The starting design was a nanobody (VHH) modelled against a KaiB domain-containing protein from Cyanobacteriota, with all three of its CDR loops reaching the target.

Target sequence: MGKDWQFEVYFLPDSRYGGRGMLQELRKLLQQRLGENYELMEIDVGAAPEQAEANRVVAIPTLIRRRPLPECRYLGAIDAAKLDCLLELPTQELQ

Starting design: QVQLVEYGGGSVQAGGYLRLSCVASGSDFSPLLLGWYRQAPGKERELVASISFFGRTKYADSVKGRFTISRDNAKNTVYLQMNSLKPEDTAVYYCAAGAYGPSTLDYWGQGTQVTVSS

Predicted starting complex, target first:
Amino acid sequence: MGKDWQFEVYFLPDSRYGGRGMLQELRKLLQQRLGENYELMEIDVGAAPEQAEANRVVAIPTLIRRRPLPECRYLGAIDAAKLDCLLELPTQELQ
Amino acid sequence: QVQLVEYGGGSVQAGGYLRLSCVASGSDFSPLLLGWYRQAPGKERELVASISFFGRTKYADSVKGRFTISRDNAKNTVYLQMNSLKPEDTAVYYCAAGAYGPSTLDYWGQGTQVTVSS
Repeated sequence: MGKDWQFEVYFLPDSRYGGRGMLQELRKLLQQRLGENYELMEIDVGAAPEQAEANRVVAIPTLIRRRPLPECRYLGAIDAAKLDCLLELPTQELQ
Repeated sequence: QVQLVEYGGGSVQAGGYLRLSCVASGSDFSPLLLGWYRQAPGKERELVASISFFGRTKYADSVKGRFTISRDNAKNTVYLQMNSLKPEDTAVYYCAAGAYGPSTLDYWGQGTQVTVSS
């Protein structure tokens, strides 16, 4: 049983734009918009650099929507308006 | 979108020095890997130096001890201090940004010419 919305956020805890404060705001925004119907994987690039490389993450923060398809990504600090745009992007019916 | 703009190229005599800078413009992100590549006429583009967000550096063997890469994360700026320049250092120098790790630089500047006269 999976959640309809699946995200990954690439961050560095002490960075100016992609740190703990941005992460707290992102969690709040997702909860407000999606309730419990999402998963968020938080990837500390300092701790898991191979994962950032494998996903071609060039800067922090990067937010990737894995589900619903198609996958899409946003580069830069996340606020409410930017997240709402990402939630409105076209989706594909899952099989 | 990431834009990279190089500064500081020019002409110097052998034994001289130059300092290149490159600003990664964009308003709200921090590039993970910044670096300098160079391309001389008739040669392939080669890595000169790279530096991660955490300060880990790599240098081409041909420039070790003469060139120093550094970055200012608050300004999204990377620098290349080039000392003891040789005619063989003559090339177009490109600033680049890419994914964390050794394999990929995805964004490139327009390049700046460095010319070292004997």

Residues are numbered sequentially along each chain, not by an antibody scheme. Every structure and verdict here came from computed predictions, with no affinity measured.

CDR1 lay along the target loop from Arg56 to Ile60, where binder Ser30 and Leu32 made backbone hydrogen bonds with target Ile60 and Val58. Binder Asp28 hydrogen-bonded to target Ala77 and formed a salt bridge with Lys82. In CDR2, Phe53 and Phe54 covered target Leu12, while CDR3 met target Arg56 and Val58. Each variant was made from the running best, initially this design, and compared with it.

Pro31Ser, in CDR1, was strongly disfavored by the calculation. The proline had only grazed target Val58 and Ala59, and the serine variant could not be placed reliably. Proline restricts the backbone, so its role may have been to hold its two hydrogen-bonding neighbors in position.

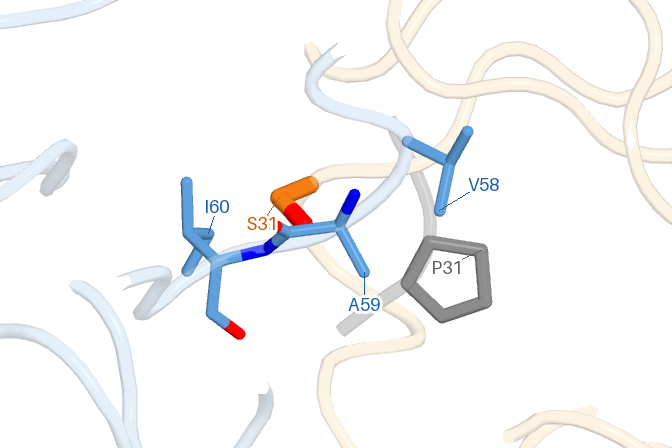
Pro31Ser laid onto the earlier pose near target Val58, Ala59 and Ile60, with the old side chain gray, the new one orange and target residues blue. The close-ups each come from a single predicted structure, whose polar contacts are dashed; the text counts only contacts that most of the models share.

Pro31Asp was also expected to hurt badly, and again left the binding mode uncertain. Aspartate brought a charge toward a nonpolar surface, but uncharged serine had fared poorly too, so loss of the proline ring was the simpler explanation.

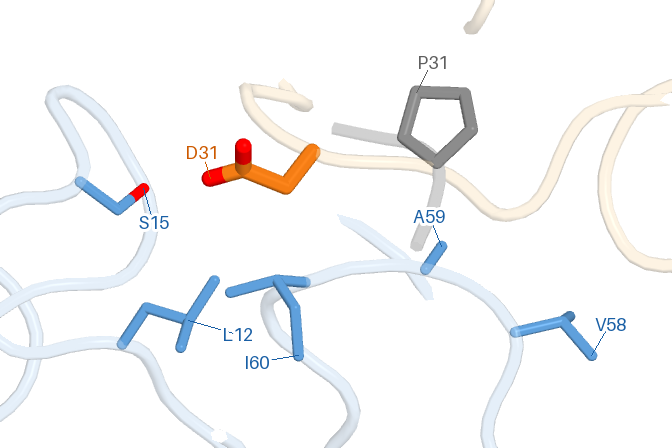
Pro31Asp with target Leu12, Ser15, Val58, Ala59 and Ile60.

The calculation disfavored Tyr107Lys, at the end of CDR3. The tyrosine had rested against target Val58, whereas the lysine variant had no dependable pose. A flexible, charged chain was probably a poor substitute for a broad ring beside that hydrophobic residue.

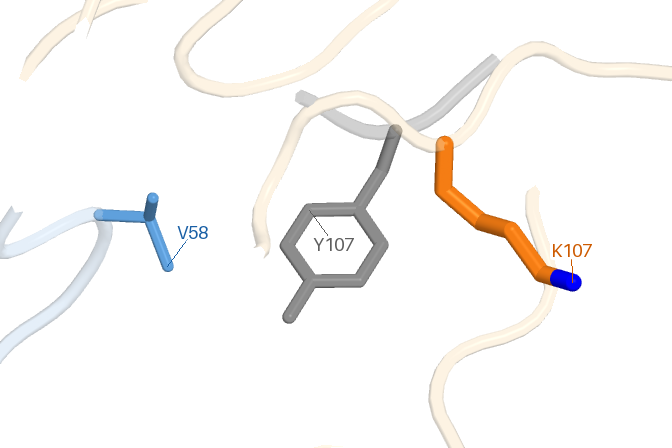
Tyr107Lys laid onto the earlier pose beside target Val58.

Phe54Met, in CDR2, made little difference to the prediction, and Phe54 stayed. The ring had covered target Leu12, Val45 and Gly46, while methionine only brushed Leu12. Binder Phe53 gained contact with target Ser15, which may have offset part of the loss.

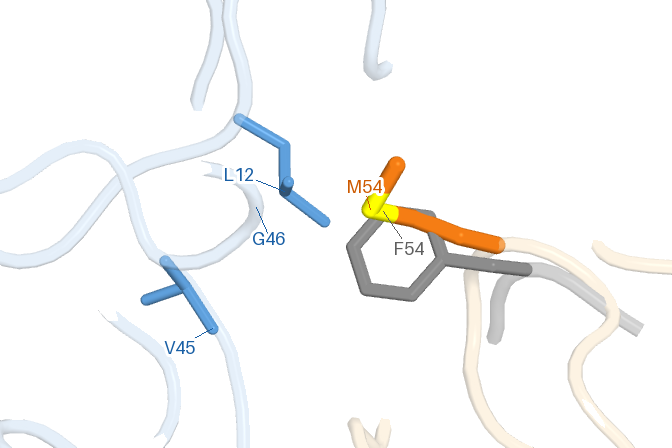
Phe54Met with target Leu12, Val45 and Gly46.

Tyr107Phe came out about level with the running best and was not carried forward. The ring now lay against target Leu75 instead of Val58, exchanging one hydrophobic partner for another. The tyrosine hydroxyl therefore seemed dispensable.

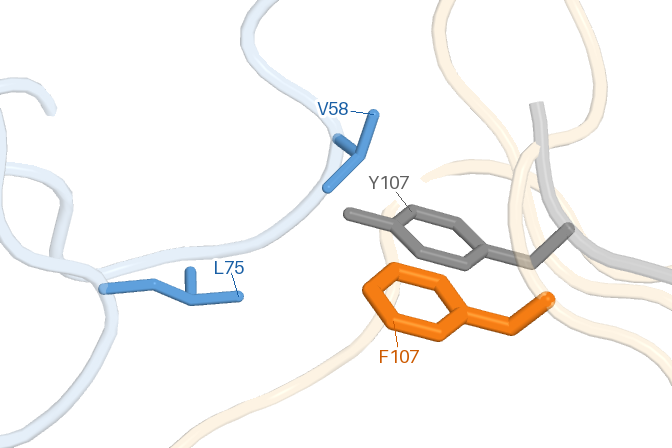
Tyr107Phe with target Val58 and Leu75.

Phe53Pro was expected to do considerable harm. Phenylalanine had leaned on target Leu12, and with proline no convincing complex emerged. Proline is nonpolar, but it removes a backbone NH and limits backbone angles, which may have distorted CDR2.

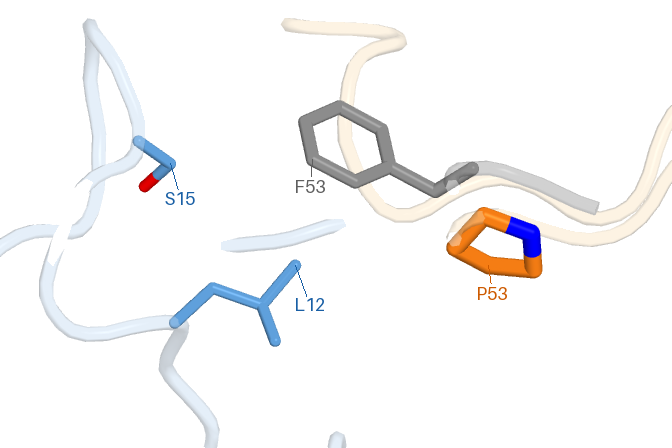
Phe53Pro laid onto the earlier pose near target Leu12 and Ser15.

In CDR3, Ala99Arg was heavily disfavored by the calculation. The small alanine had sat against target Arg56, and the variant's placement was unresolved. A long, positive side chain there plausibly both crowded and repelled the target's arginine.

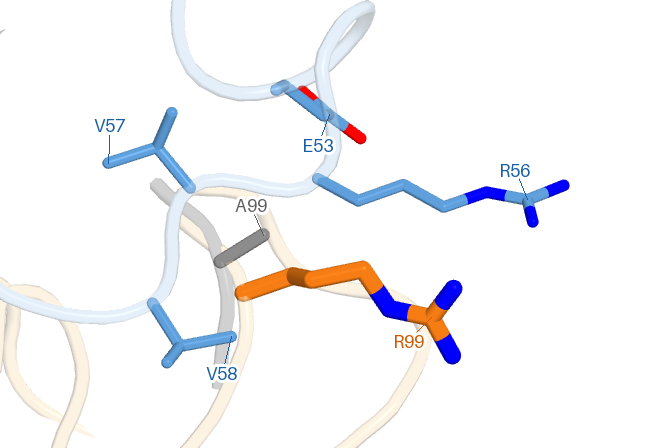
Ala99Arg with target Glu53, Arg56, Val57 and Val58.

Leu32Val was expected to hurt. This CDR1 leucine had nestled among target Val45, Val57, Val58, Ala59 and Ile60 while its backbone bonded to Val58. The valine variant gave no trustworthy pose, perhaps because the shorter side chain, branched close to the backbone, could not fill the same hydrophobic hollow.

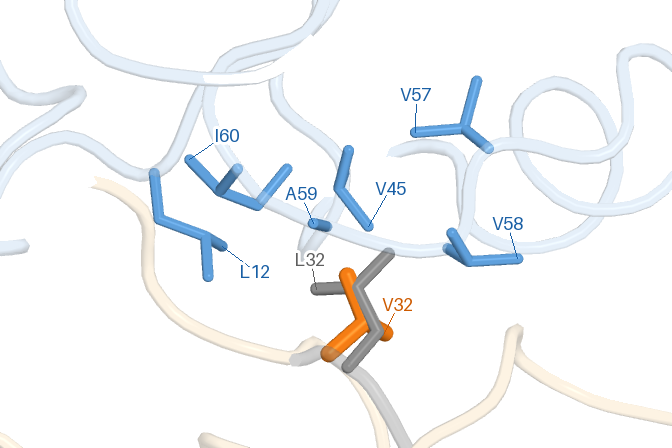
Leu32Val with target Leu12, Val45 and Val57 through Ile60.

Ser103Gly left the prediction essentially unchanged, so the serine remained. Neither residue kept up a contact with the target, consistent with a CDR3 position that contributed little to the interface.

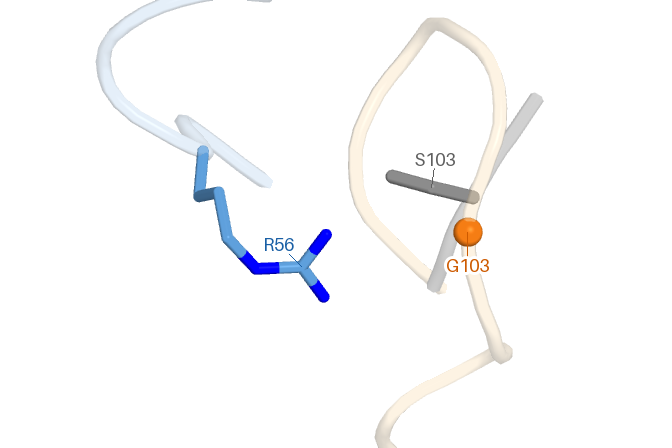
Ser103Gly near target Arg56, with the old binder laid onto the new pose.

The calculation came down hard against Leu32Ala. No reliable pose was found once the leucine, with its contacts to target Val45 and the Val57 to Ile60 stretch, was cut back to a methyl group. The penalty grew from valine to alanine, suggesting that side-chain volume mattered here.

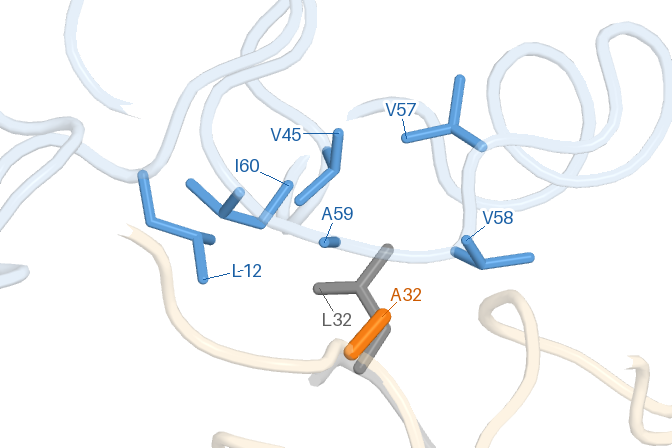
Leu32Ala with target Leu12, Val45 and Val57 through Ile60.

Tyr100Lys, in CDR3, was disfavored. Tyrosine had made only glancing contact with target Glu53, and although lysine could in principle pair with a glutamate, the variant did not settle into a clear pose. The nearby target Arg56 and nonpolar Val45 and Pro49 may have made a positive charge unwelcome.

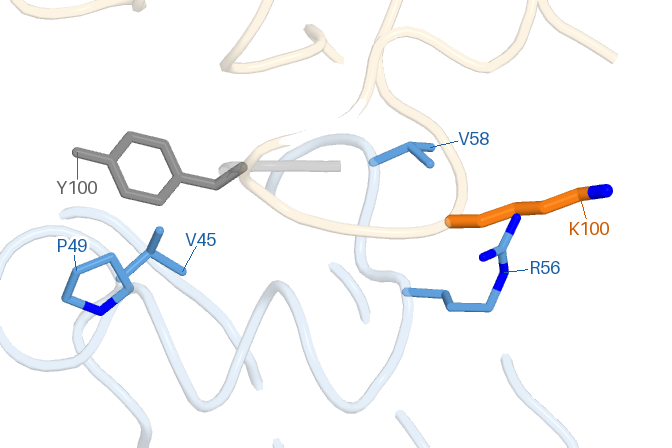
Tyr100Lys laid onto the earlier pose near target Val45, Pro49, Arg56 and Val58.

Asp106Ser was expected to hurt. The CDR3 aspartate had formed a salt bridge with target Arg56 and rested against Val58. The serine variant's pose was uncertain, but a neutral hydroxyl cannot supply that charge pairing, which was the likely cost.

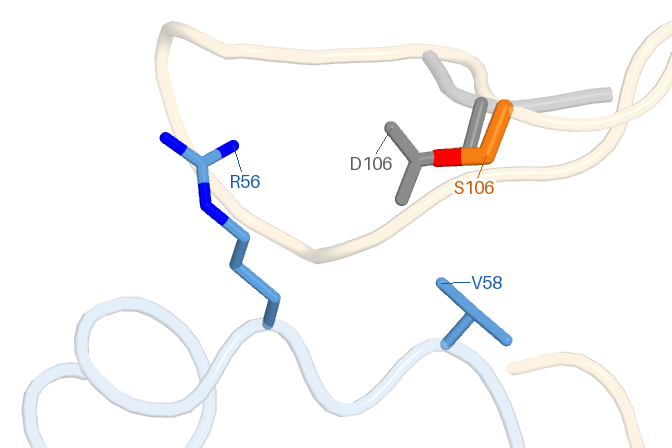
Asp106Ser with target Arg56 and Val58.

Tyr100Leu was favored by the calculation and became the running best. Leucine kept the light touch on target Glu53 and added equally light ones on Pro49 and Val57. A compact, uncharged side chain apparently suited this partly nonpolar edge better than tyrosine or lysine, though such faint contacts only partly explained the gain.

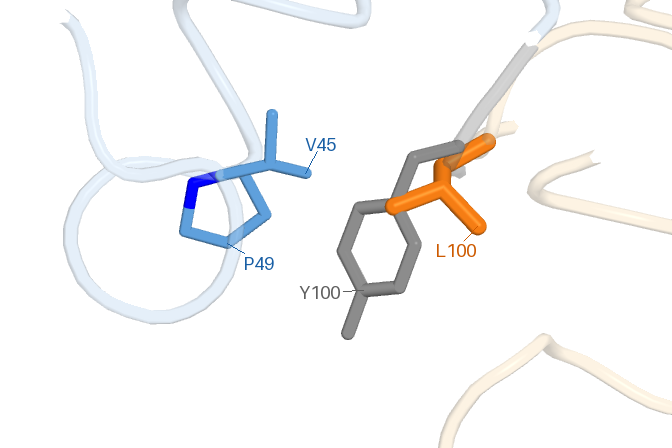
Tyr100Leu with target Val45 and Pro49.

Phe53Val was expected to help, and it joined Tyr100Leu in the running best. Valine lay against target Leu12 just as phenylalanine had, so the contacts did not account for the improvement. A smaller hydrophobic residue evidently sufficed, perhaps because it came without proline's backbone constraints.

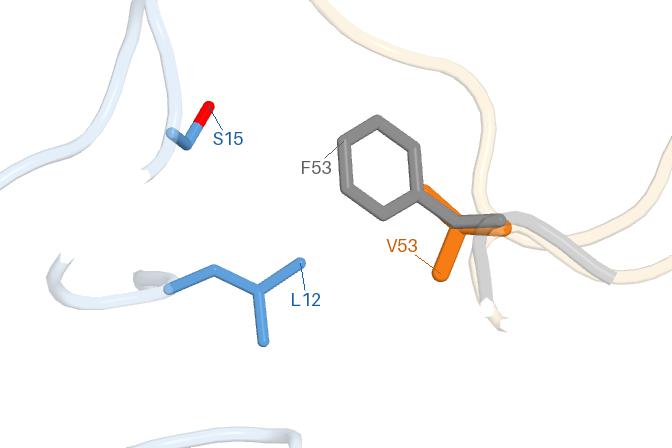
Phe53Val with target Leu12 and Ser15.

Gly98Leu, in CDR3, was sharply disfavored. Leucine, like glycine, only skimmed target Val58. Binder Leu100 moved more firmly against target Glu53, but Asp106 lost its contact with Val58, and Ser27 lost a backbone hydrogen bond to target Tyr17. These scattered changes suggested that the added bulk had shifted the binder's seating.

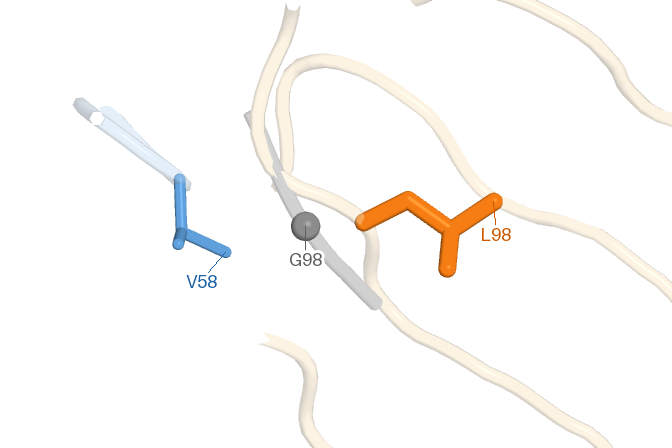
Gly98Leu beside target Val58.

The calculation favored Ser30Ile, which was added to the running best. Isoleucine preserved the serine's backbone hydrogen bond and contact with target Ile60 while also reaching Tyr17. Binder Asp28 regained the contact with Tyr17 seen in the starting design. The larger hydrocarbon side chain probably buried more nonpolar surface between the target's ring and its isoleucine.

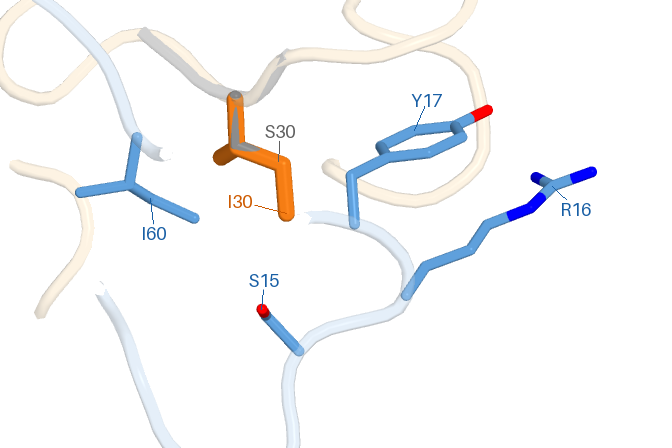
Ser30Ile with target Ser15, Arg16, Tyr17 and Ile60.

Tyr107Val was expected to hurt. Valine made no lasting contact with the target, and neighboring Asp106 also came away from target Val58. With phenylalanine tolerated and lysine disfavored, this suggested that the position needed the reach and breadth of a ring, beyond simple hydrophobicity.

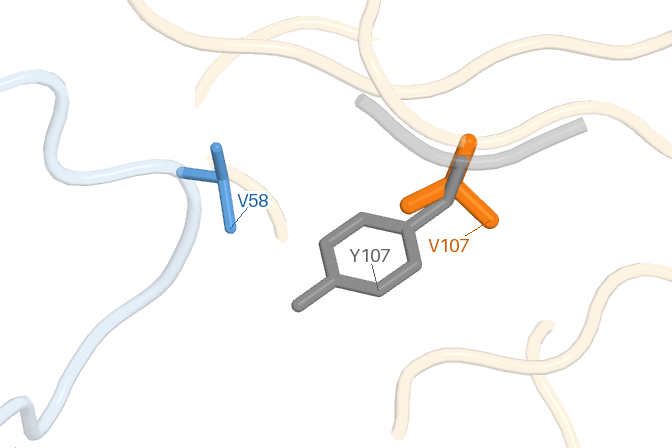
Tyr107Val beside target Val58.

Phe54Pro was strongly disfavored by the calculation. Proline gave up the coverage of target Leu12 and Val45 and merely brushed Gly46 and Pro49. Binder Leu100 pressed closer to target Glu53, but Asp106 lost both its Arg56 salt bridge and its Val58 contact. Since methionine had shed local contacts at little cost, a backbone change that tilted the wider interface seemed the likelier cause.

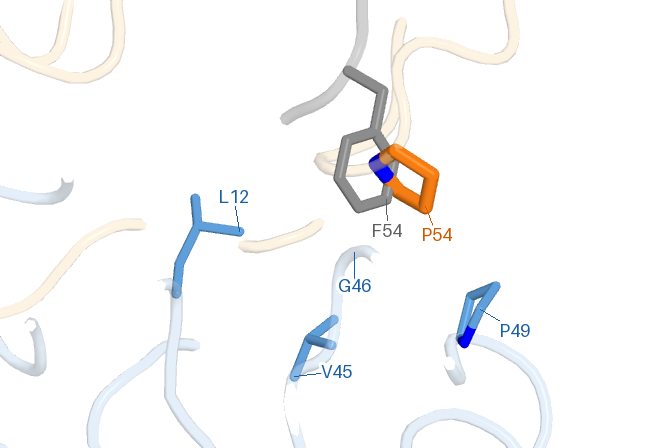
Phe54Pro with target Leu12, Val45, Gly46 and Pro49.

The overall best design carried Ser30Ile+Phe53Val+Tyr100Leu. The calculation favored it over the start by a wide margin and placed it on the target with confidence.

Final design: QVQLVEYGGGSVQAGGYLRLSCVASGSDFIPLLLGWYRQAPGKERELVASISVFGRTKYADSVKGRFTISRDNAKNTVYLQMNSLKPEDTAVYYCAAGALGPSTLDYWGQGTQVTVSS

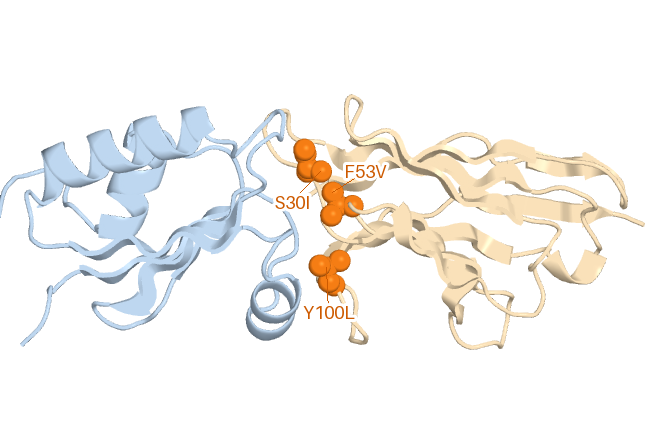
The whole final complex, with the target pale blue, the binder pale orange and the side chains that differ from the start as orange spheres.

Taken together, the predictions favored a binder whose CDR1 backbone paired with target Val58 and Ile60, with nonpolar side chains filling the space around those bonds. That meant leucine at binder position 32 for the hollow by target Val45, proline at 31, probably for loop shape, and isoleucine at 30 to span target Tyr17 and Ile60. Binder Asp28, Phe29 and framework Ala74 also met the target in the final model, at Ala77, Ala59 and Arg16 respectively, but were never varied.

Over target Leu12, the predictions favored valine at binder position 53 and accepted phenylalanine or methionine at 54. In CDR3 they preferred aspartate at 106 to pair with target Arg56, an aromatic ring at 107 near target Val58 and Leu75, leucine at 100, and small residues at 98 and 99, while 103 accepted serine or glycine. The changes they warned against were shrinking Leu32, replacing Pro31 with a polar residue, putting proline at 53 or 54, adding bulk at 98, removing the charge at 106 or the ring at 107, and placing a positive charge at 99, 100 or 107.